# A minibinder for a carboxymuconolactone decarboxylase-like domain

The surface this binder covers lies near the N-terminus of its target, a carboxymuconolactone decarboxylase-like domain-containing protein from Alphaproteobacteria. It is mostly helical, with a short loop, and mixes charged side chains with hydrophobic ones. All structures here, and all gains and losses in binding, are computed estimates rather than measurements.

Target sequence: MENKLYHEGLKIRKKVLSEEYVDKAILGADSFNKEFQELISTYCWGEIWTRDILSNKQRSMNNLCMLSALNKWQEFAIHFRGAIKNGCTLAELKDVLLQITVYCGVPCGVEAFRHARKVLEEDKIDIEKEFKNYD

Starting binder, 87 residues: MRRREFNFDDEDDEDAVEVKQLFDRAVRIKAREGGGDRIALLLYAYRRVRRAARLFDRELSPDDFRRLAVDVRGYSEEDFREVMRRA

Predicted complex (target, then binder):
């Protein structure tokens, strides 16, 4: 298949983010943004996420840092949900948020914690259950 | 564009696997929107999936769609013909 990189990228994009989210993006593509959707699946996902030196968990955590620094909160929420789906624990994600707070500044950290909490609430994840031994 | 026929029974035809998934998604999306009768759902799926196939440089021909809708997903030949009349 001439489009092997595209389909390889599409598979991992769906695995990391979700089939429903990705299918909606693909079904919504038209003459205006079709090349953009091709670039995303082929190069963001097919070229980078298929490399095996960093795990999907590590790549998700890297993306949360970069998206926070860029103030891209819609994309941050998508990738935070994906990080959980990818096997990041809430403890790991809290550590990432704390590092964002120090390296990107407290106002950025406030936003990152706010958007992360919104995802956890939307997905009905019990934060207290995860951290029951912390007082 | 590549003109090779989609083989919906072949898991190694990655284009065909994607088209089947997108078809099912499109039908589900349209149905959730209160999307009208069976023909309206199928027409929506045809249009969106045909357009989406162009992302991987393929054209979903009417015959490809007939095989998908009728042979693979169990719609009637009559439903297919009505969709093509409206398309």

At the start, the binder's first helix places L22 and A26 against target L27, with polar residues on either side. Its second helix contributes R51, A52, L55 and F56. Every edit is to the binder and is made on the best design so far.

## The two contact helices

Does a design with E14D and L55D match, exceed or fall short of the starting binder? It is predicted to fall far short. Binder E14 forms a salt bridge with target K11, and L55 rests against target I26, A29, K34 and Q37. The edits shorten one acid and put a charge in a partly hydrophobic spot, but the model finds no reliable placement, so neither can be singled out.

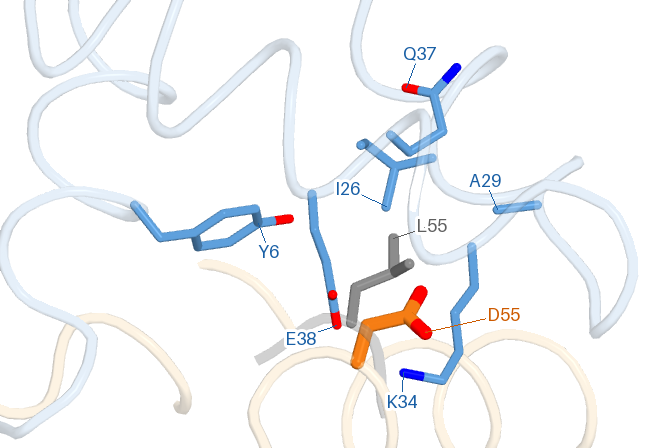
L55D laid onto the earlier pose near target I26, A29 and K34, with the old side chain gray, the new one orange and target residues blue. In every panel, a dashed line is a polar contact in that particular model; some don't hold up in repeat predictions, and the text doesn't count them.

Suppose E14D and R25S are introduced: is binding predicted to drop? No, it is predicted to rise. Binder D14 keeps touching target H7 but loses the bridge to K11. R25 lay across target E20, D23 and L27, bridging to D23, whereas S25 simply hydrogen-bonds to D23. Binder Q21 gains a hydrogen bond to target E19. A compact polar group may let the helix settle better, though the edits share the credit. Both are carried forward.

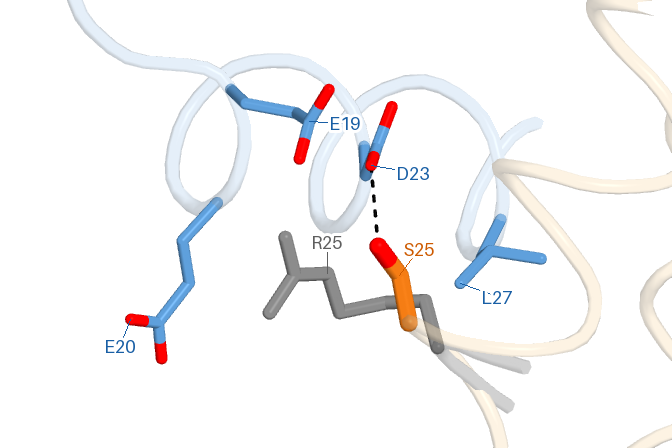
R25S beside target E19, E20, D23 and L27.

Do E18L, R54E and L55D make a better or a worse binder? A worse one, by prediction. Binder L18 still touches target H7 and L10, but forfeits the salt bridge to K14. R54 only grazed the target, and E54 makes no lasting contact. D55 retains just target K34, giving up I26, A29 and E38. The lost bridge and lost packing are both plausible costs.

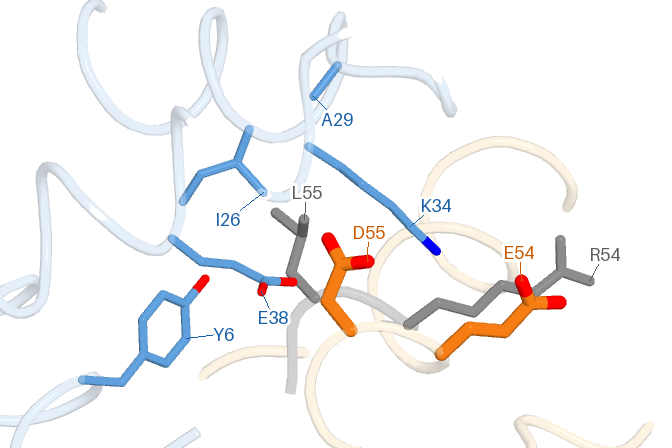
L55D and R54E near target I26, A29, K34 and E38.

Is a design with S25N and F56W predicted to improve on the best design so far? No, it is a large step backward. Binder S25 bonds to target D23, and F56 sits against target Y6 and H7. Both replacements are bulkier and may crowd the interface, but no dependable complex emerges to show it.

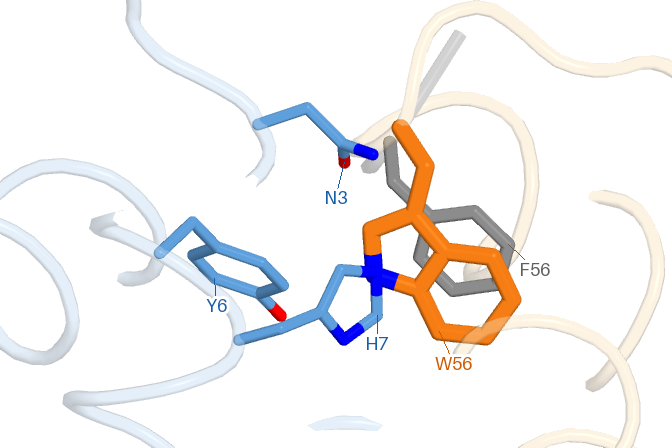
F56W beside target N3, Y6 and H7.

## Around target I26 and L27

Will a design with L22F and S25G bind worse? Yes, it is predicted to bind far worse, and its position on the target is uncertain. Binder L22 fits against target D23, I26 and L27, where a rigid ring may not suit. Glycine removes the hydroxyl that bonds to D23 and tends to loosen helices.

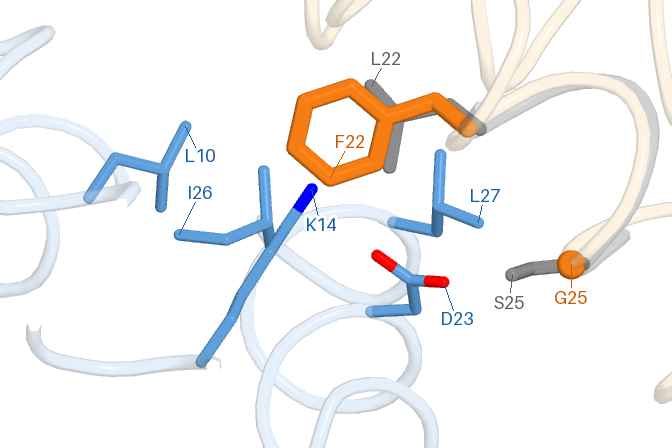
L22F and S25G near target D23, I26 and L27.

Is binding preserved with Q21Y, L22K and L55G? No, predicted binding falls sharply, leaving no trustworthy pose. Binder Q21 bonds to target E19, while L22 and L55 both touch target I26. Charging one leucine and stripping the other of its side chain probably weakens this hydrophobic core.

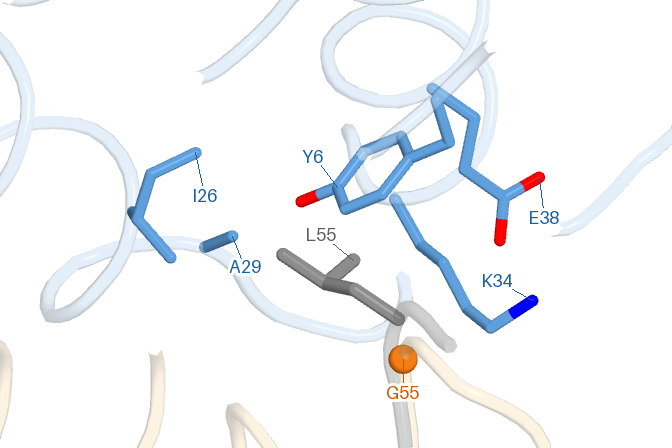
L55G laid onto the earlier pose near target I26, A29 and K34.

How does a design with D14P, R48K and L55F compare with the best design so far? It is predicted to fall short. Binder F55 adds target Y6 and Q37 to the leucine's contacts, so wider coverage is no guarantee. K48 still touches target L27 but loses arginine's hydrogen bond to its backbone. P14 stays against target H7, though proline may strain the helix.

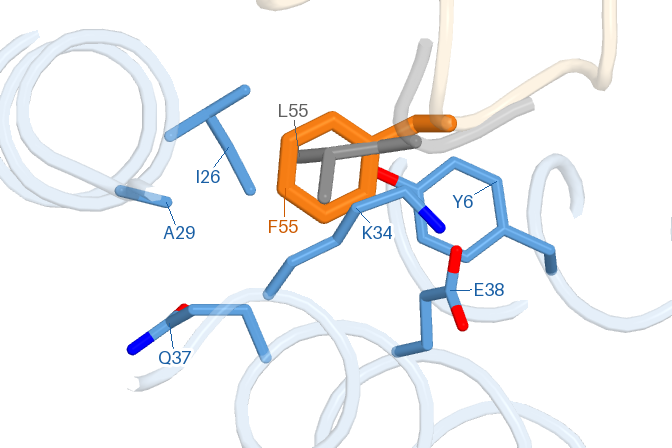
L55F among target Y6, I26, K34, Q37 and E38.

If A26T and R51E are introduced, is binding predicted to drop? Yes, steeply, and the model cannot place the binder with confidence. Binder A26 meets target L27, perhaps too closely for a branched side chain. R51 lies against target D30, which a glutamate would be expected to repel.

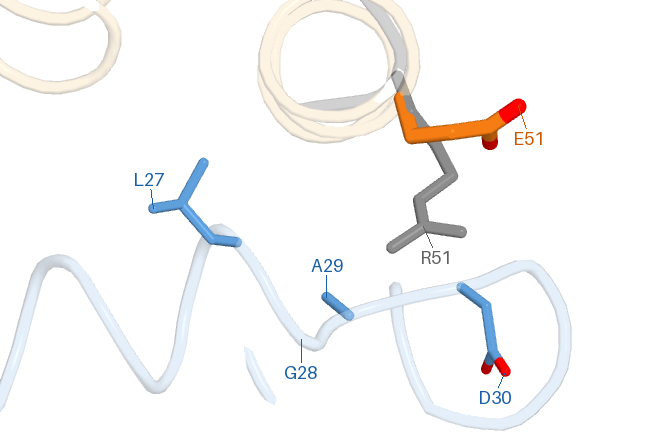
R51E beside target L27, G28, A29 and D30.

## The rim and the polar contacts

Do D57I and R73A make a better or a worse binder? The prediction is a better one. Neither position holds a lasting contact with the target, before or after, so direct contacts do not explain the gain. The fit does shift: binder F56 gains target I26, L55 gains target D30, and binder D14, D15 and E18 let go of target H7. Both edits are kept.

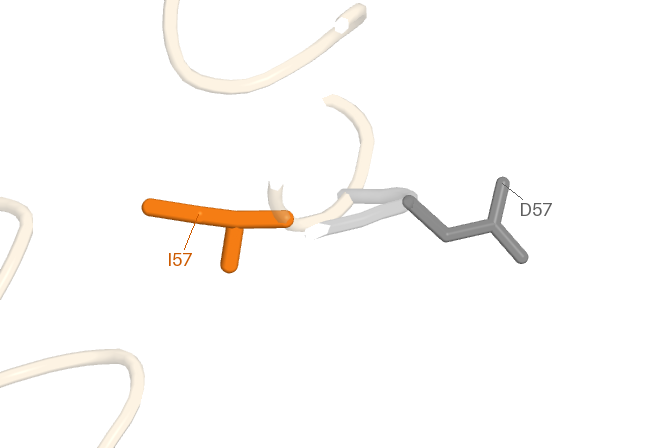
D57I, with the old binder laid onto the new pose and no target residue close enough to draw.

Are Q21S, L41A and L55D predicted to be an improvement? Yes, they are. Binder Q21 hydrogen-bonded to target D23, while S21 bonds to K14, E19 and D23. Binder L55, by now against target D30 and K34, becomes an aspartate that bridges to K34. Position 41 stays off the interface. Elsewhere, binder D14 gains a bridge to target K11, and E18 loses its bridge to target K14.

L55D appeared earlier in losing designs, when the leucine covered target I26. It may suit now because that position has shifted toward charged residues, although the accompanying edits differ too. All three edits are carried forward.

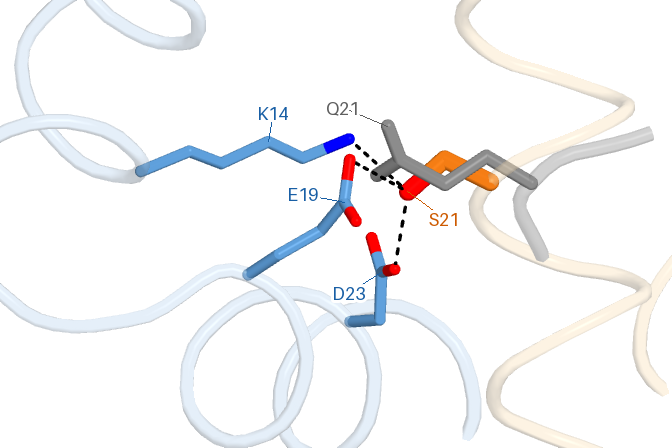
Q21S beside target K14, E19 and D23.

## Along the central helix and the target's loop

Will a design with A26E and R48K bind worse? Yes, far worse by prediction, with no convincing docking. Binder R48 only brushes target L27 and G28. A26E seems the likelier cause, since it brings a long, charged side chain up to hydrophobic L27.

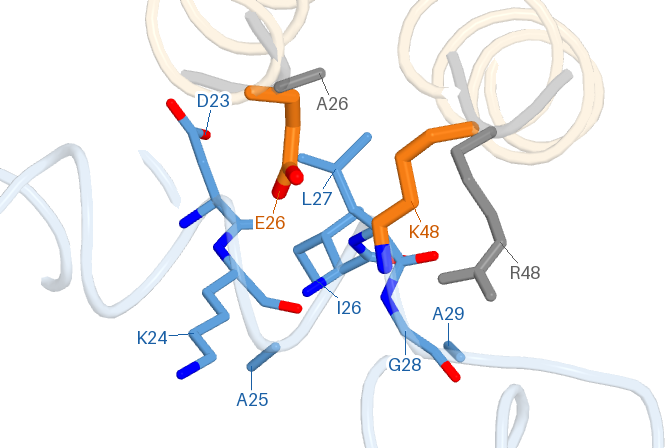
R48K and A26E laid onto the earlier pose near target K24, L27 and G28.

Is binding preserved with S21Q and L22V? No, it is predicted to be greatly reduced, and no reliable complex forms. Glutamine replaces the serine that bonds to target K14, E19 and D23. Valine is hydrophobic but shorter than leucine, and may not reach target I26 and L27 as well.

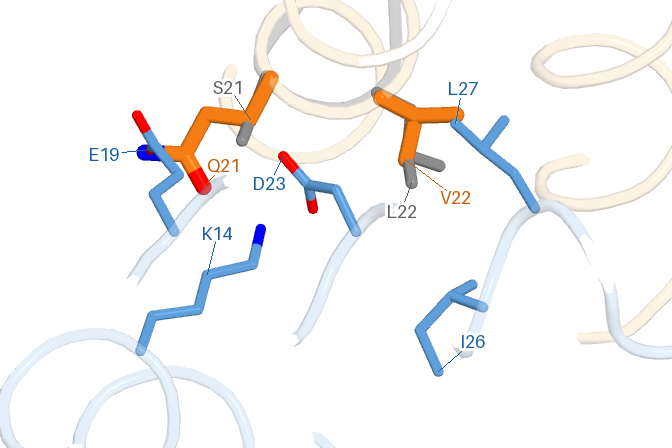
S21Q and L22V laid onto the earlier pose near target K14, E19, D23, I26 and L27.

Do S21A and D55W match, exceed or fall short of the best design so far? They are predicted to fall far short. Without a hydroxyl, binder A21 only skims the serine's partners. W55 spreads over target A29, D30, S31 and K34 but cannot form the salt bridge. The bridges from binder D14 to target K11 and binder R28 to target E20 also vanish. Added bulk apparently does not repay these polar losses.

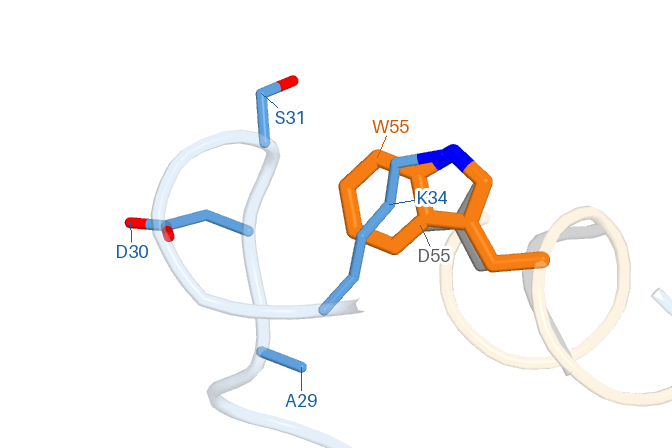
D55W beside target A29, D30, S31 and K34.

With A26I and I29Y in place, is binding predicted to drop? Yes, heavily, and the pose becomes uncertain. Binder A26 touches target L27, and binder I29 leans on target E20 and K24. Enlarging both may hold the helix away from the surface.

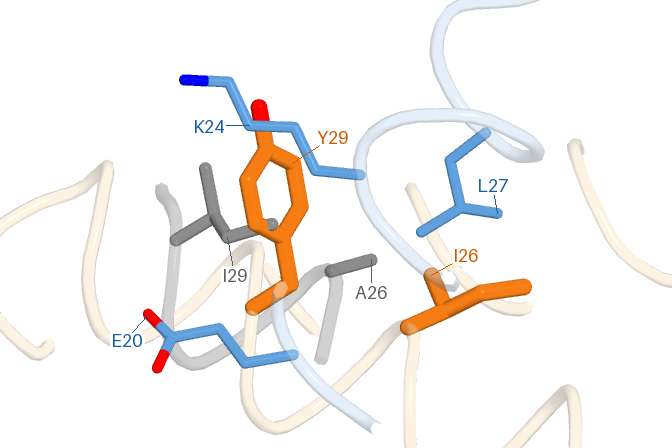
I29Y and A26I near target E20, K24 and L27.

## The flanks and the hydrophobic center

Do R28F and F56Y make a better or a worse binder? A much worse one is predicted. Binder F28 touches target E20 but cannot replace arginine's salt bridge. F56 now nestles among target Y6, I26, A29, K34, Q37 and E38. Tyrosine adds a hydrogen bond to the K34 backbone but loses A29, Q37 and E38, suggesting that its hydroxyl displaces the ring.

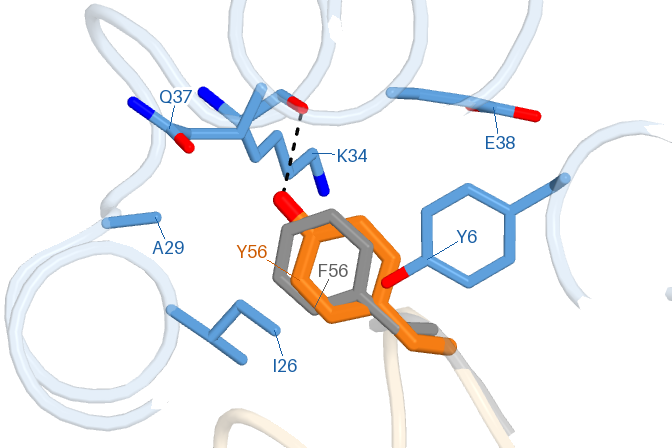
F56Y among target Y6, I26, A29, K34, Q37 and E38.

Are E5R, D14L and S21Q predicted to improve on the best design so far? No, they are a major setback. Binder position 5 stays clear of the target, and L14 loses the bridge to target K11. Q21 bonds to target D23 but merely touches K14 and E19, and binder R28 loses its bridge to target E20. The polar network thins, which probably explains the decline.

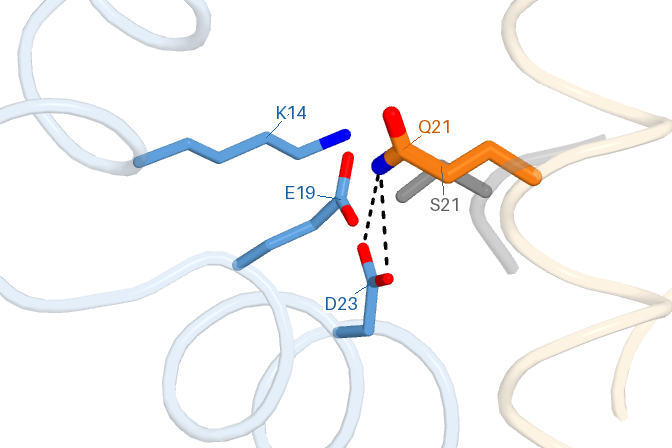
S21Q beside target K14, E19 and D23.

Will a design with L22F and R51M bind worse? Yes, it is expected to bind far worse, with no settled placement. Phenylalanine again replaces the leucine against target I26 and L27. Binder R51 hydrogen-bonds to the backbone of target L27 and A29, which methionine's side chain cannot do. Either change could be responsible.

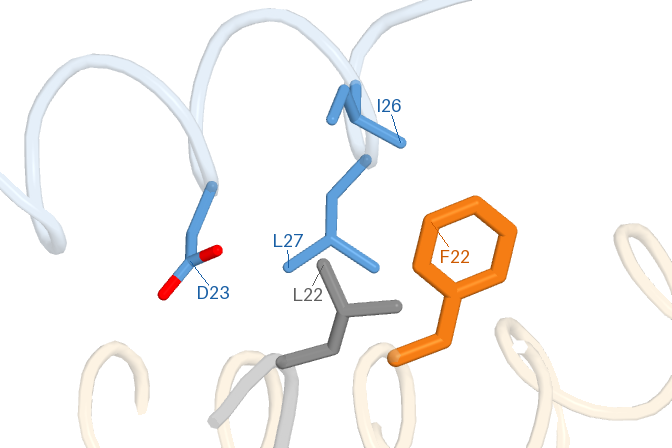
L22F beside target D23, I26 and L27.

Is binding preserved with L22R and I57F? No, predicted binding is much weaker, and the model offers no credible pose. Binder I57 only grazes target H7, so suspicion falls on L22R. Arginine could in principle pair with target D23, but it would put a charge against I26 and L27.

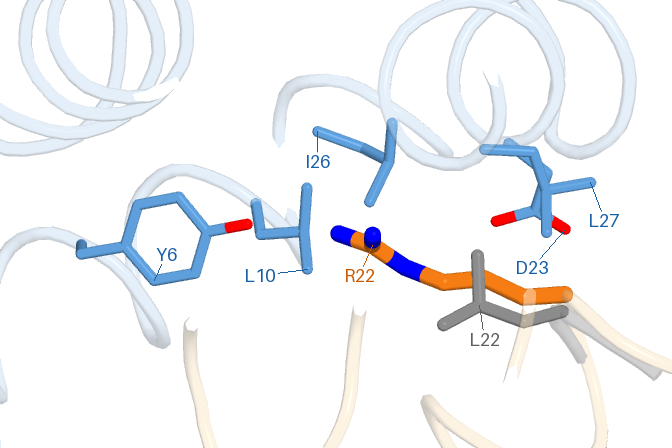
L22R laid onto the earlier pose near target L10, D23, I26 and L27.

## What this target wants

The best design overall carries E14D, Q21S, R25S, L41A, L55D, D57I and R73A. It is predicted to bind far better than the starting binder, and its interface is modelled with confidence.

Final sequence: MRRREFNFDDEDDDDAVEVKSLFDSAVRIKAREGGGDRIAALLYAYRRVRRAARDFIRELSPDDFRRLAVDVAGYSEEDFREVMRRA

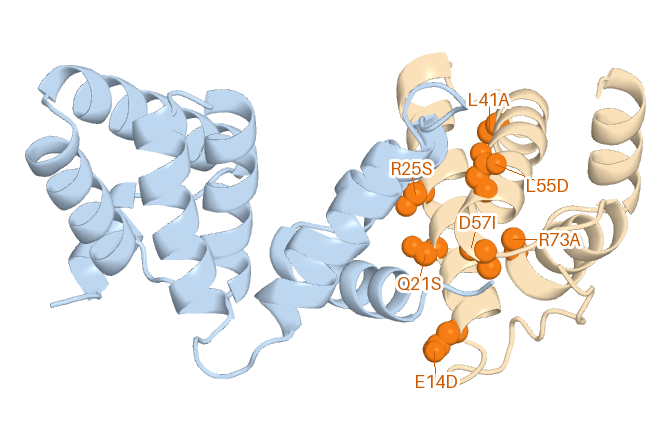
The final complex, with the target pale blue, the binder pale orange and side chains that differ from the start as orange spheres.

Edits always came in groups, so each preference is an inference. The predictions favor a closely fitted hydrophobic center: binder L22 against target I26 and L27, a small A26 facing L27, and F56 between target Y6, I26 and the helix bearing K34.

Around that center, they favor short polar side chains and matched charges. Binder S21 bonds to target K14, E19 and D23, and S25 to D23. Binder D14 and D55 pair with target K11 and K34, though aspartate at 55 featured in a gain only after the fit had shifted. Binder R28 and R32 pair with target E20, and R51 holds the backbone of target L27 and A29.

The predictions argue against changing the shape or charge of binder L22, enlarging A26 or F56, removing the hydroxyls at 21 and 25, and giving up the arginines at 28 and 51.